Biochemist: The target is a YbjN domain-containing protein from a Thermoproteota archaeon: MERRLGELIDKVKQALEEAGIRYAMLGEQPVILTRWKTQEFDPLDIFLLISEDRGVVSLTASLGEGFGDMEKWMLSHNHNFAFAFYSLDEEGAPYINSQLDAGWITSEAVVIALQAMIIAADHFASKRNKGASEEITEEGSD

The starting nanobody, numbered sequentially, is: QVQLVESGGGLVQAGGSLRLSCAASGSISNNYVMGWYRQAPGKQRELVAAIDSNGGKIYADSVKGRFTLSRDNAKNTVYLQMNSLKPEDTAVYYCNVYDGEDYWGQGTQVTVSS

Computed backbone of the complex, before any changes:
Amino acid sequence: MERRLGELIDKVKQALEEAGIRYAMLGEQPVILTRWKTQEFDPLDIFLLISEDRGVVSLTASLGEGFGDMEKWMLSHNHNFAFAFYSLDEEGAPYINSQLDAGWITSEAVVIALQAMIIAADHFASKRNKGASEEITEEGSD
Amino acid sequence: QVQLVESGGGLVQAGGSLRLSCAASGSISNNYVMGWYRQAPGKQRELVAAIDSNGGKIYADSVKGRFTLSRDNAKNTVYLQMNSLKPEDTAVYYCNVYDGEDYWGQGTQVTVSS
């Protein structure tokens, strides 16, 4: 059990290293942090959470502030991403996620998941920024 | 050059609640991750909850739905509201700030009696 977790952690680290992706280990039972400058985020922090019990590596990133009617928008757009999906936490805050099977960790799989998450994150933020610009315009008419 | 002061630990019965606080002082970058880790005797220090510079929160699976992390940006302070506490939550809880380097608090003991 614990030896398999250590091997999975090493496999994820190796996949990131082979892909040339810089990362930080957070804690001794680590959460892995990757940090990205994207079109809409500086930074986008993507966390990799390793769950041996569930046999997955979960990738997750906060999208920051939400926007009006984002729930319907997120649901109607989730099918557009092959390897990423939007979610909300219990407080209604938006996230972008991916999951990888623990037995199939490769640099290619990690890169595909990260790329999908970055694209979806920027798509969400772009939609939010259009809405924010429109709200500012309406507020500014005060 | 970053100092972290933790408070709020103690002894509580199972099913009870505690609120931990951690105040950061000194110079930290705007792009930081701040949160709570815990270490039980004989175990490695594990993430409990963290908040990033975008306000995003991550939680360990074992605490989701029971613990809530919040932040007061004006005071550079994070709070961990721990509800429905279980004996397995017993540990020393450490505050951490990561901004390219790790800064750790002294730790606060949380003990949950059955």

Structural biologist: Every structure and effect here is predicted, and none is measured.

Biochemist: The first trial changes binder Asn31 and Asn54 to Asp. Asn31, in CDR1, touches target Pro43 and makes a backbone hydrogen bond to target Arg35. Asn54, in CDR2, hydrogen-bonds to that proline's backbone. Does the variant bind more tightly than the template, our best design so far?

Structural biologist: No, it is predicted to bind far less tightly, with no reliable pose. The added negative charges may be unwelcome near target Asp42.

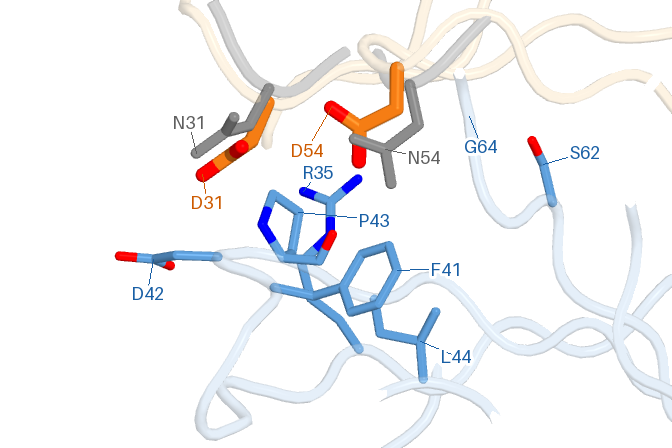
Asn31 and Asn54 to Asp, overlaid on the template's pose, with old side chains gray, new ones orange and target residues, including Arg35, Asp42 and Pro43, blue. Each close-up shows one of several predicted models, with close polar atoms joined by dashes; a bond that most other predictions lack is treated as absent in the text.

Biochemist: Next, Asn54 to Asp accompanies Asp52 to Ser. Asp52 rests against target Phe47, near the similarly charged target Asp45. Is binding poorer, as my colleague thinks?

Structural biologist: Yes, predicted binding is poorer, and the placement is uncertain. Any relief of charge repulsion apparently fails to offset the pair's costs.

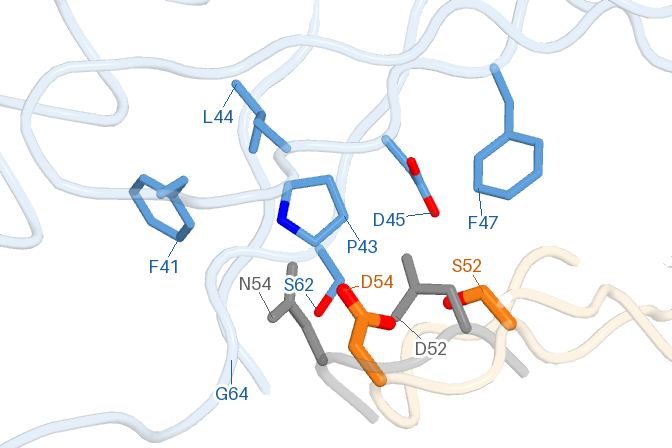
Asp52 to Ser and Asn54 to Asp, near target Pro43, Asp45 and Phe47.

Biochemist: Binder Tyr32 has no steady target contact. Should we expect improvement from Tyr32 to Gln?

Structural biologist: No, expect a large decline. No dependable pose emerges, and the contacts do not explain why.

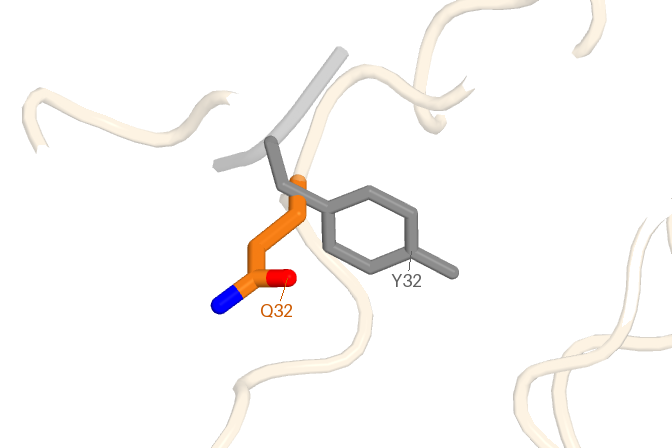
Tyr32 to Gln, overlaid on the template's pose, with no target residue close enough to draw.

Biochemist: How would you characterise Asn31 to Arg, at the position touching target Arg35 and Pro43?

Structural biologist: Predicted binding improves, and this becomes the template. Arg31 keeps both contacts and adds a salt bridge to target Asp42 and a hydrogen bond to its backbone. These probably outweigh repulsion from target Arg35.

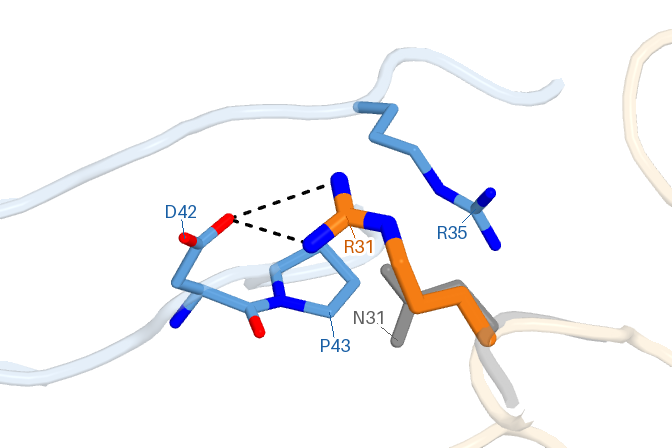
Asn31 to Arg, with target Arg35, Asp42 and Pro43.

Biochemist: Would Asn54 to Trp, at the hydrogen bond to target Pro43, give me a better binder?

Structural biologist: No, a much worse one is predicted. Trp54 keeps that bond and lies against target Phe41 and Gly64, while binder Asp52 no longer sits close to target Asp45. Those contacts do not explain the loss, though the bulky ring may strain the loop.

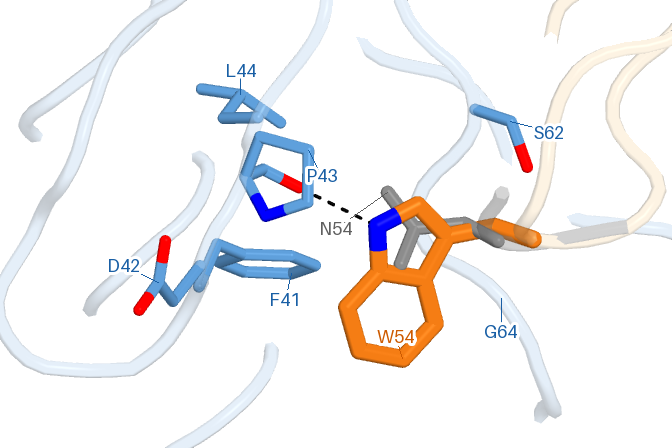
Asn54 to Trp, with target Phe41, Pro43 and Gly64.

Biochemist: Binder Lys57 makes a salt bridge to target Glu91 and a backbone hydrogen bond to target Tyr95. Does Lys57 to Trp, together with Asn54 to Leu, tighten binding?

Structural biologist: No, modelled binding is far weaker, without a convincing pose. Losing the salt bridge is a plausible cause, but neither replacement is tested alone.

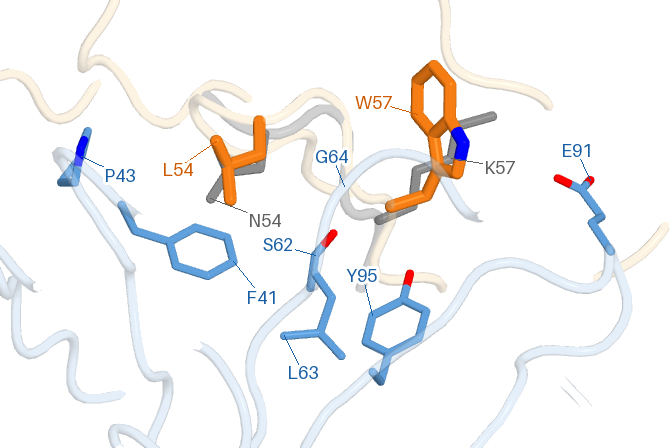
Asn54 to Leu and Lys57 to Trp, with target Phe41, Glu91 and Tyr95.

Biochemist: My colleague expects poorer binding from Asn54 to Ser, again beside target Pro43. Do you agree?

Structural biologist: Yes, the prediction is poorer. Serine loses the hydrogen bond and only grazes target Ser62 and Gly64, so it may be too short.

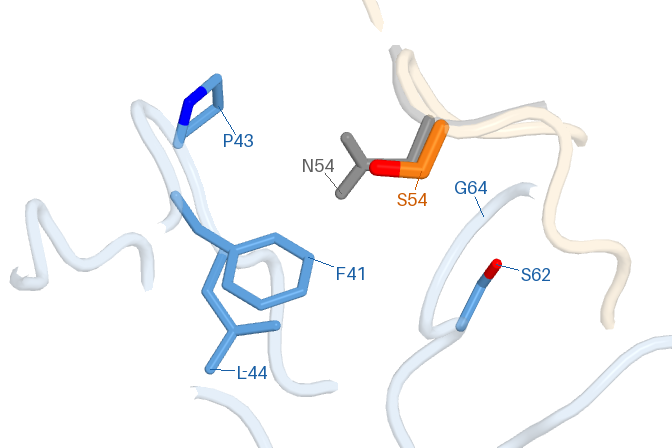
Asn54 to Ser, with target Pro43, Ser62 and Gly64.

Biochemist: In CDR2, Gly55 brushes target Ser62 and Ile58 leans on target Phe47. Should Gly55 to Ala with Ile58 to Gly help?

Structural biologist: No, expect a decline. Ala55 keeps the light contact, but Gly58 has no steady partner, suggesting that lost hydrophobic packing matters.

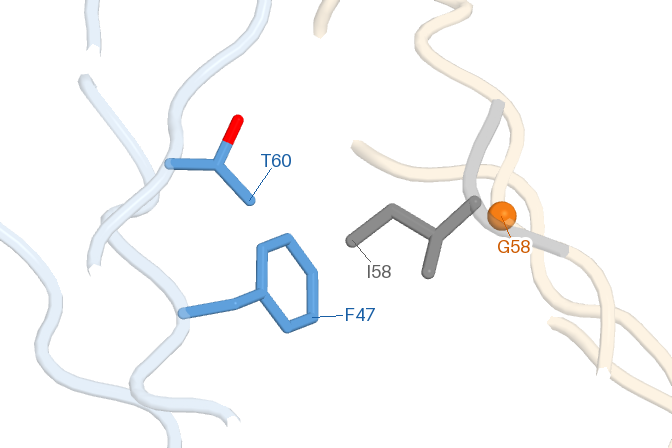
Ile58 to Gly, with target Phe47 and Thr60.

Biochemist: Tyr98, in CDR3, covers target Ala24, Leu26 and Leu33. Characterise Tyr98 to Ile combined with Ile58 to Thr.

Structural biologist: Computed binding is greatly impaired. Thr58 merely skims target Phe47 and Leu49, and Ile98 hardly reaches target Leu26. Looser packing on both hydrophobic patches is the likely reason.

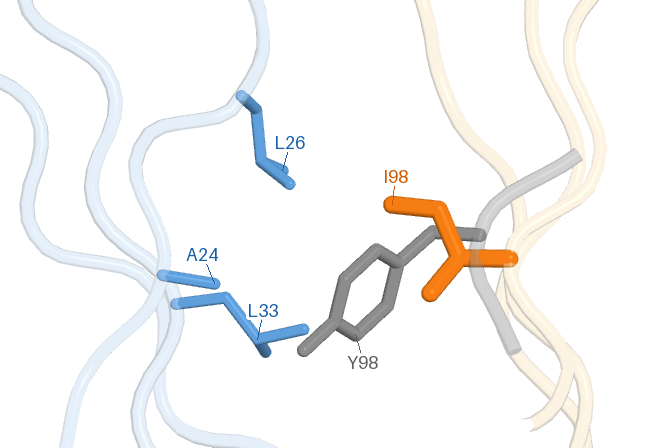
Tyr98 to Ile, with target Ala24, Leu26 and Leu33.

Biochemist: Would ordering Tyr98 to Arg at that same patch, plus Tyr32 to Gln, which replaces a residue without steady contacts, give me a better binder?

Structural biologist: Yes, a better one is predicted, and both replacements enter the template. Arg98 rests on target Leu26 alone, and Gln32 has no steady partner. The contacts do not explain the gain, but Gln32's earlier failure suggests that context matters.

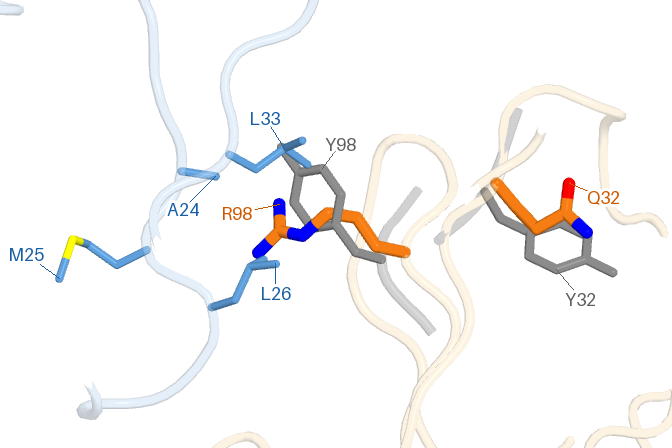
Tyr32 to Gln and Tyr98 to Arg, with target Ala24, Leu26 and Leu33.

Biochemist: Now take Arg31 to Asp, at the salt bridge to target Asp42, with neighbouring Gln32 to Asn. Is binding tighter?

Structural biologist: No, it is predicted to be weaker. Asp31 retains target Arg35 and Pro43 but loses Asp42, while Asn32 just brushes that arginine. The missing salt bridge probably contributes.

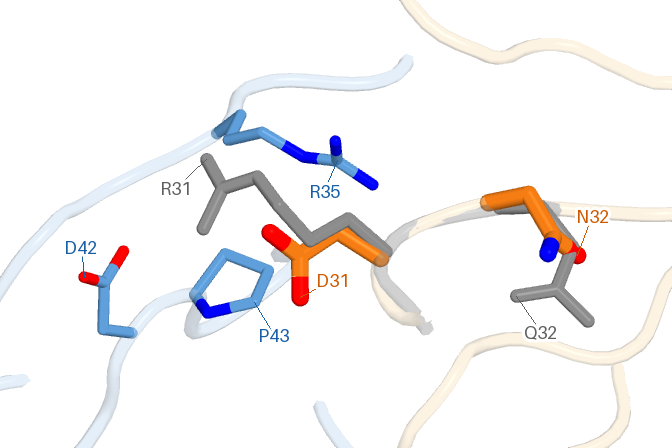
Arg31 to Asp and Gln32 to Asn, with target Arg35, Asp42 and Pro43.

Biochemist: Binder Val33 lightly touches target Leu33, Arg35 and Asp45, and binder Asp52 meets target Phe47. My colleague suspects Val33 to Ala with Asp52 to Ser binds more poorly. Does it?

Structural biologist: Yes, far more poorly in the prediction, with no trustworthy pose. Shrinking both side chains may leave a gap over the target's strands.

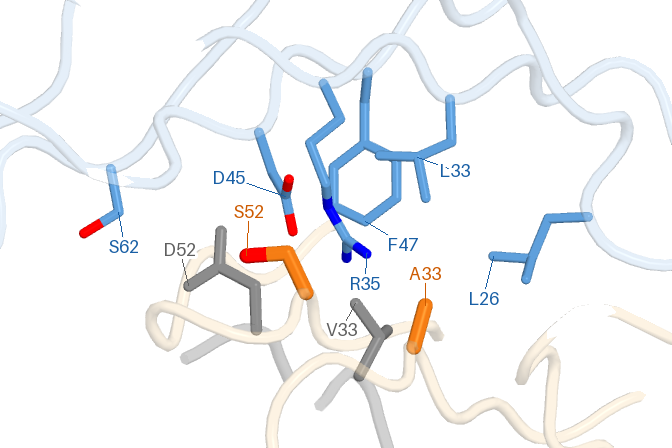
Val33 to Ala and Asp52 to Ser, with target Leu33, Asp45 and Phe47.

Biochemist: Binder Ile58 sits on target Phe47, and binder Tyr59 grazes target Leu49. Should we expect improvement from Ile58 to Phe with Tyr59 to Val?

Structural biologist: No, expect a steep decline. Phe58 meets target Val31 and Leu49 instead of Phe47, and Val59 makes no lasting contact. Shape may matter here as well as hydrophobicity, although either replacement could be responsible.

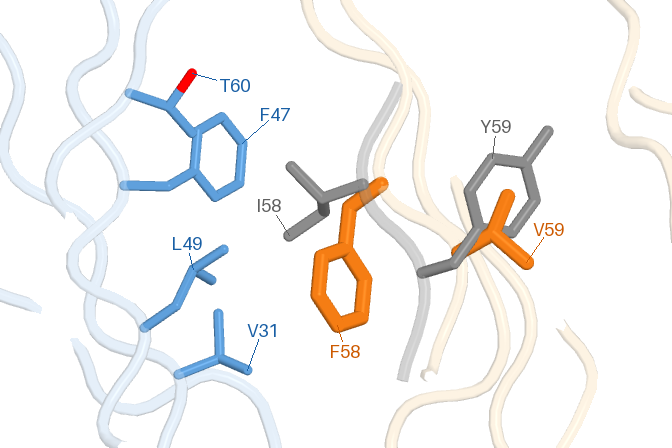
Ile58 to Phe and Tyr59 to Val, with target Val31, Phe47 and Leu49.

Biochemist: Characterise Met34 to Arg with Asn54 to Leu. Met34 has no steady target contact, while Asn54 bonds to target Pro43.

Structural biologist: Predicted binding improves, and both join the template. Leu54 trades the hydrogen bond for packing against target Phe41 and Ser62, perhaps fitting where tryptophan is too bulky. Arg34 has no steady target partner, but an indirect contribution remains possible.

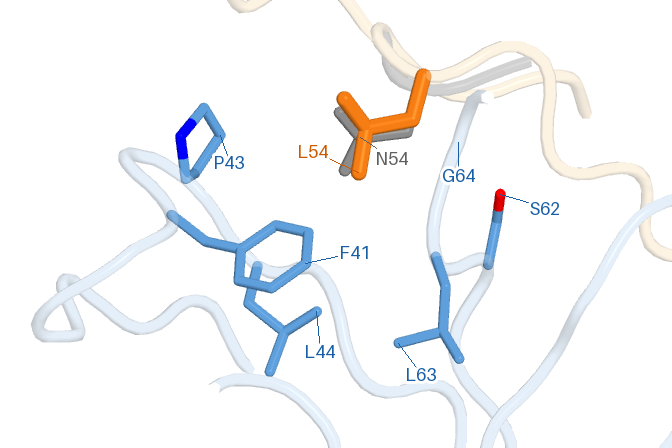
Asn54 to Leu, with target Phe41, Pro43 and Ser62.

Biochemist: Would Asp52 to Ile, against target Phe47, with Lys57 to Met, at the bridge to target Glu91, give me a better binder?

Structural biologist: No, a far worse one is predicted, with no settled placement. Methionine cannot form that salt bridge, which again suggests the lysine matters, without isolating it.

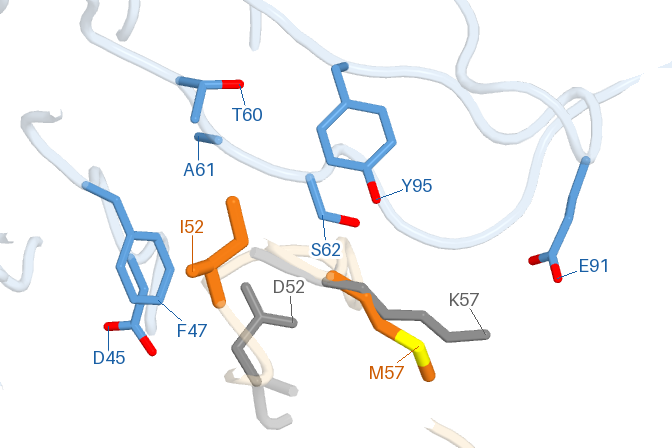
Asp52 to Ile and Lys57 to Met, overlaid on the template's pose near target Asp45, Phe47 and Glu91.

Biochemist: What about Asp52 to Glu alone, beside target Asp45 and Phe47? Is binding poorer, as my colleague supposes?

Structural biologist: Yes, computed binding is poorer. Glu52 still touches target Phe47 but now presses against target Asp45, probably increasing repulsion.

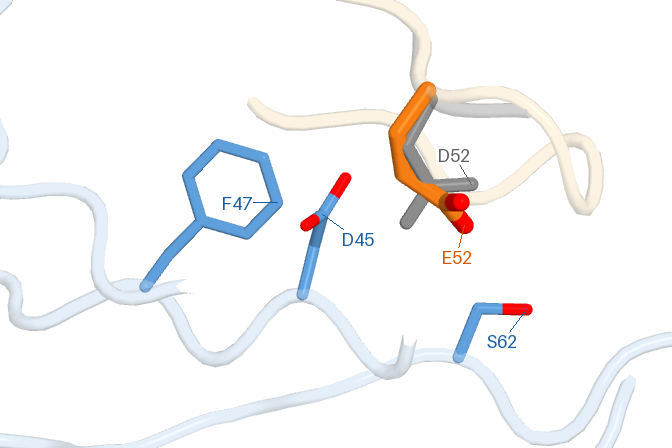
Asp52 to Glu, with target Asp45, Phe47 and Ser62.

Biochemist: Binder Arg31 pairs with target Asp42, and binder Arg98 lies on target Leu26. Should Arg31 to Thr with Arg98 to Gln improve things?

Structural biologist: No, expect a large decline. Thr31 keeps target Arg35 and Pro43 but loses Asp42, and Gln98 only skims target Ala24 and Leu26. Both losses plausibly contribute.

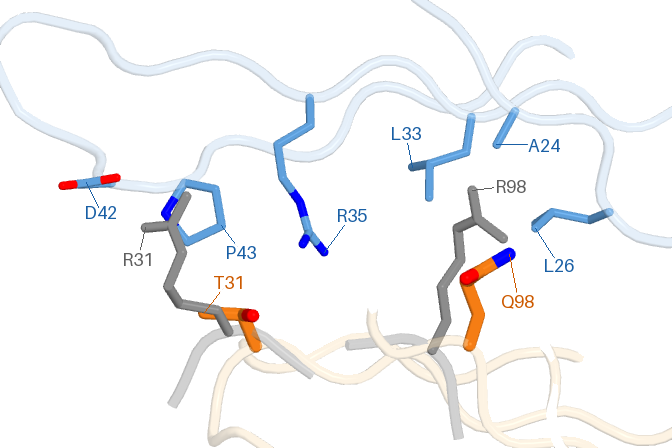
Arg31 to Thr and Arg98 to Gln, with target Leu26, Arg35 and Asp42.

Biochemist: Which design is best overall?

Structural biologist: The template carrying Asn31 to Arg, Tyr32 to Gln, Met34 to Arg, Asn54 to Leu and Tyr98 to Arg. It is predicted to bind far better than the starting design, with a confidently modelled interface: QVQLVESGGGLVQAGGSLRLSCAASGSISNRQVRGWYRQAPGKQRELVAAIDSLGGKIYADSVKGRFTLSRDNAKNTVYLQMNSLKPEDTAVYYCNVRDGEDYWGQGTQVTVSS

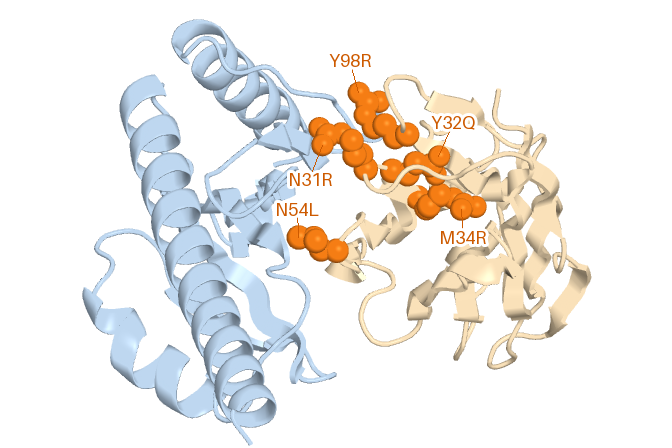
The final complex, with the target pale blue, the binder pale orange and side chains differing from the start as orange spheres.

Biochemist: What does this target want from a binder?

Structural biologist: The predictions favor positive side chains facing its acidic loops: binder Arg31 at target Asp42, and binder Lys57 at target Glu91. They also favor medium-sized hydrophobic ones against its phenylalanines: binder Leu54 at target Phe41, and binder Ile58 at target Phe47.

Target Leu26 is covered by binder Arg98 and framework Tyr37 and Leu47, while framework Arg45 bonds backbone to backbone with target Glu28. Those framework positions are untested. Binder Leu54 is favored only in a variant that includes Arg34, and Arg98 in one that includes Gln32, so keep those pairs together.

In the binder, the predictions discourage acids at 31 and 54, serine or tryptophan at 54, and variants that give up either salt bridge or loosen the packing at 58 and 98. Even binder Asp52, despite its acidic neighbour on the target, is best retained, since every variant replacing it is predicted to fare worse.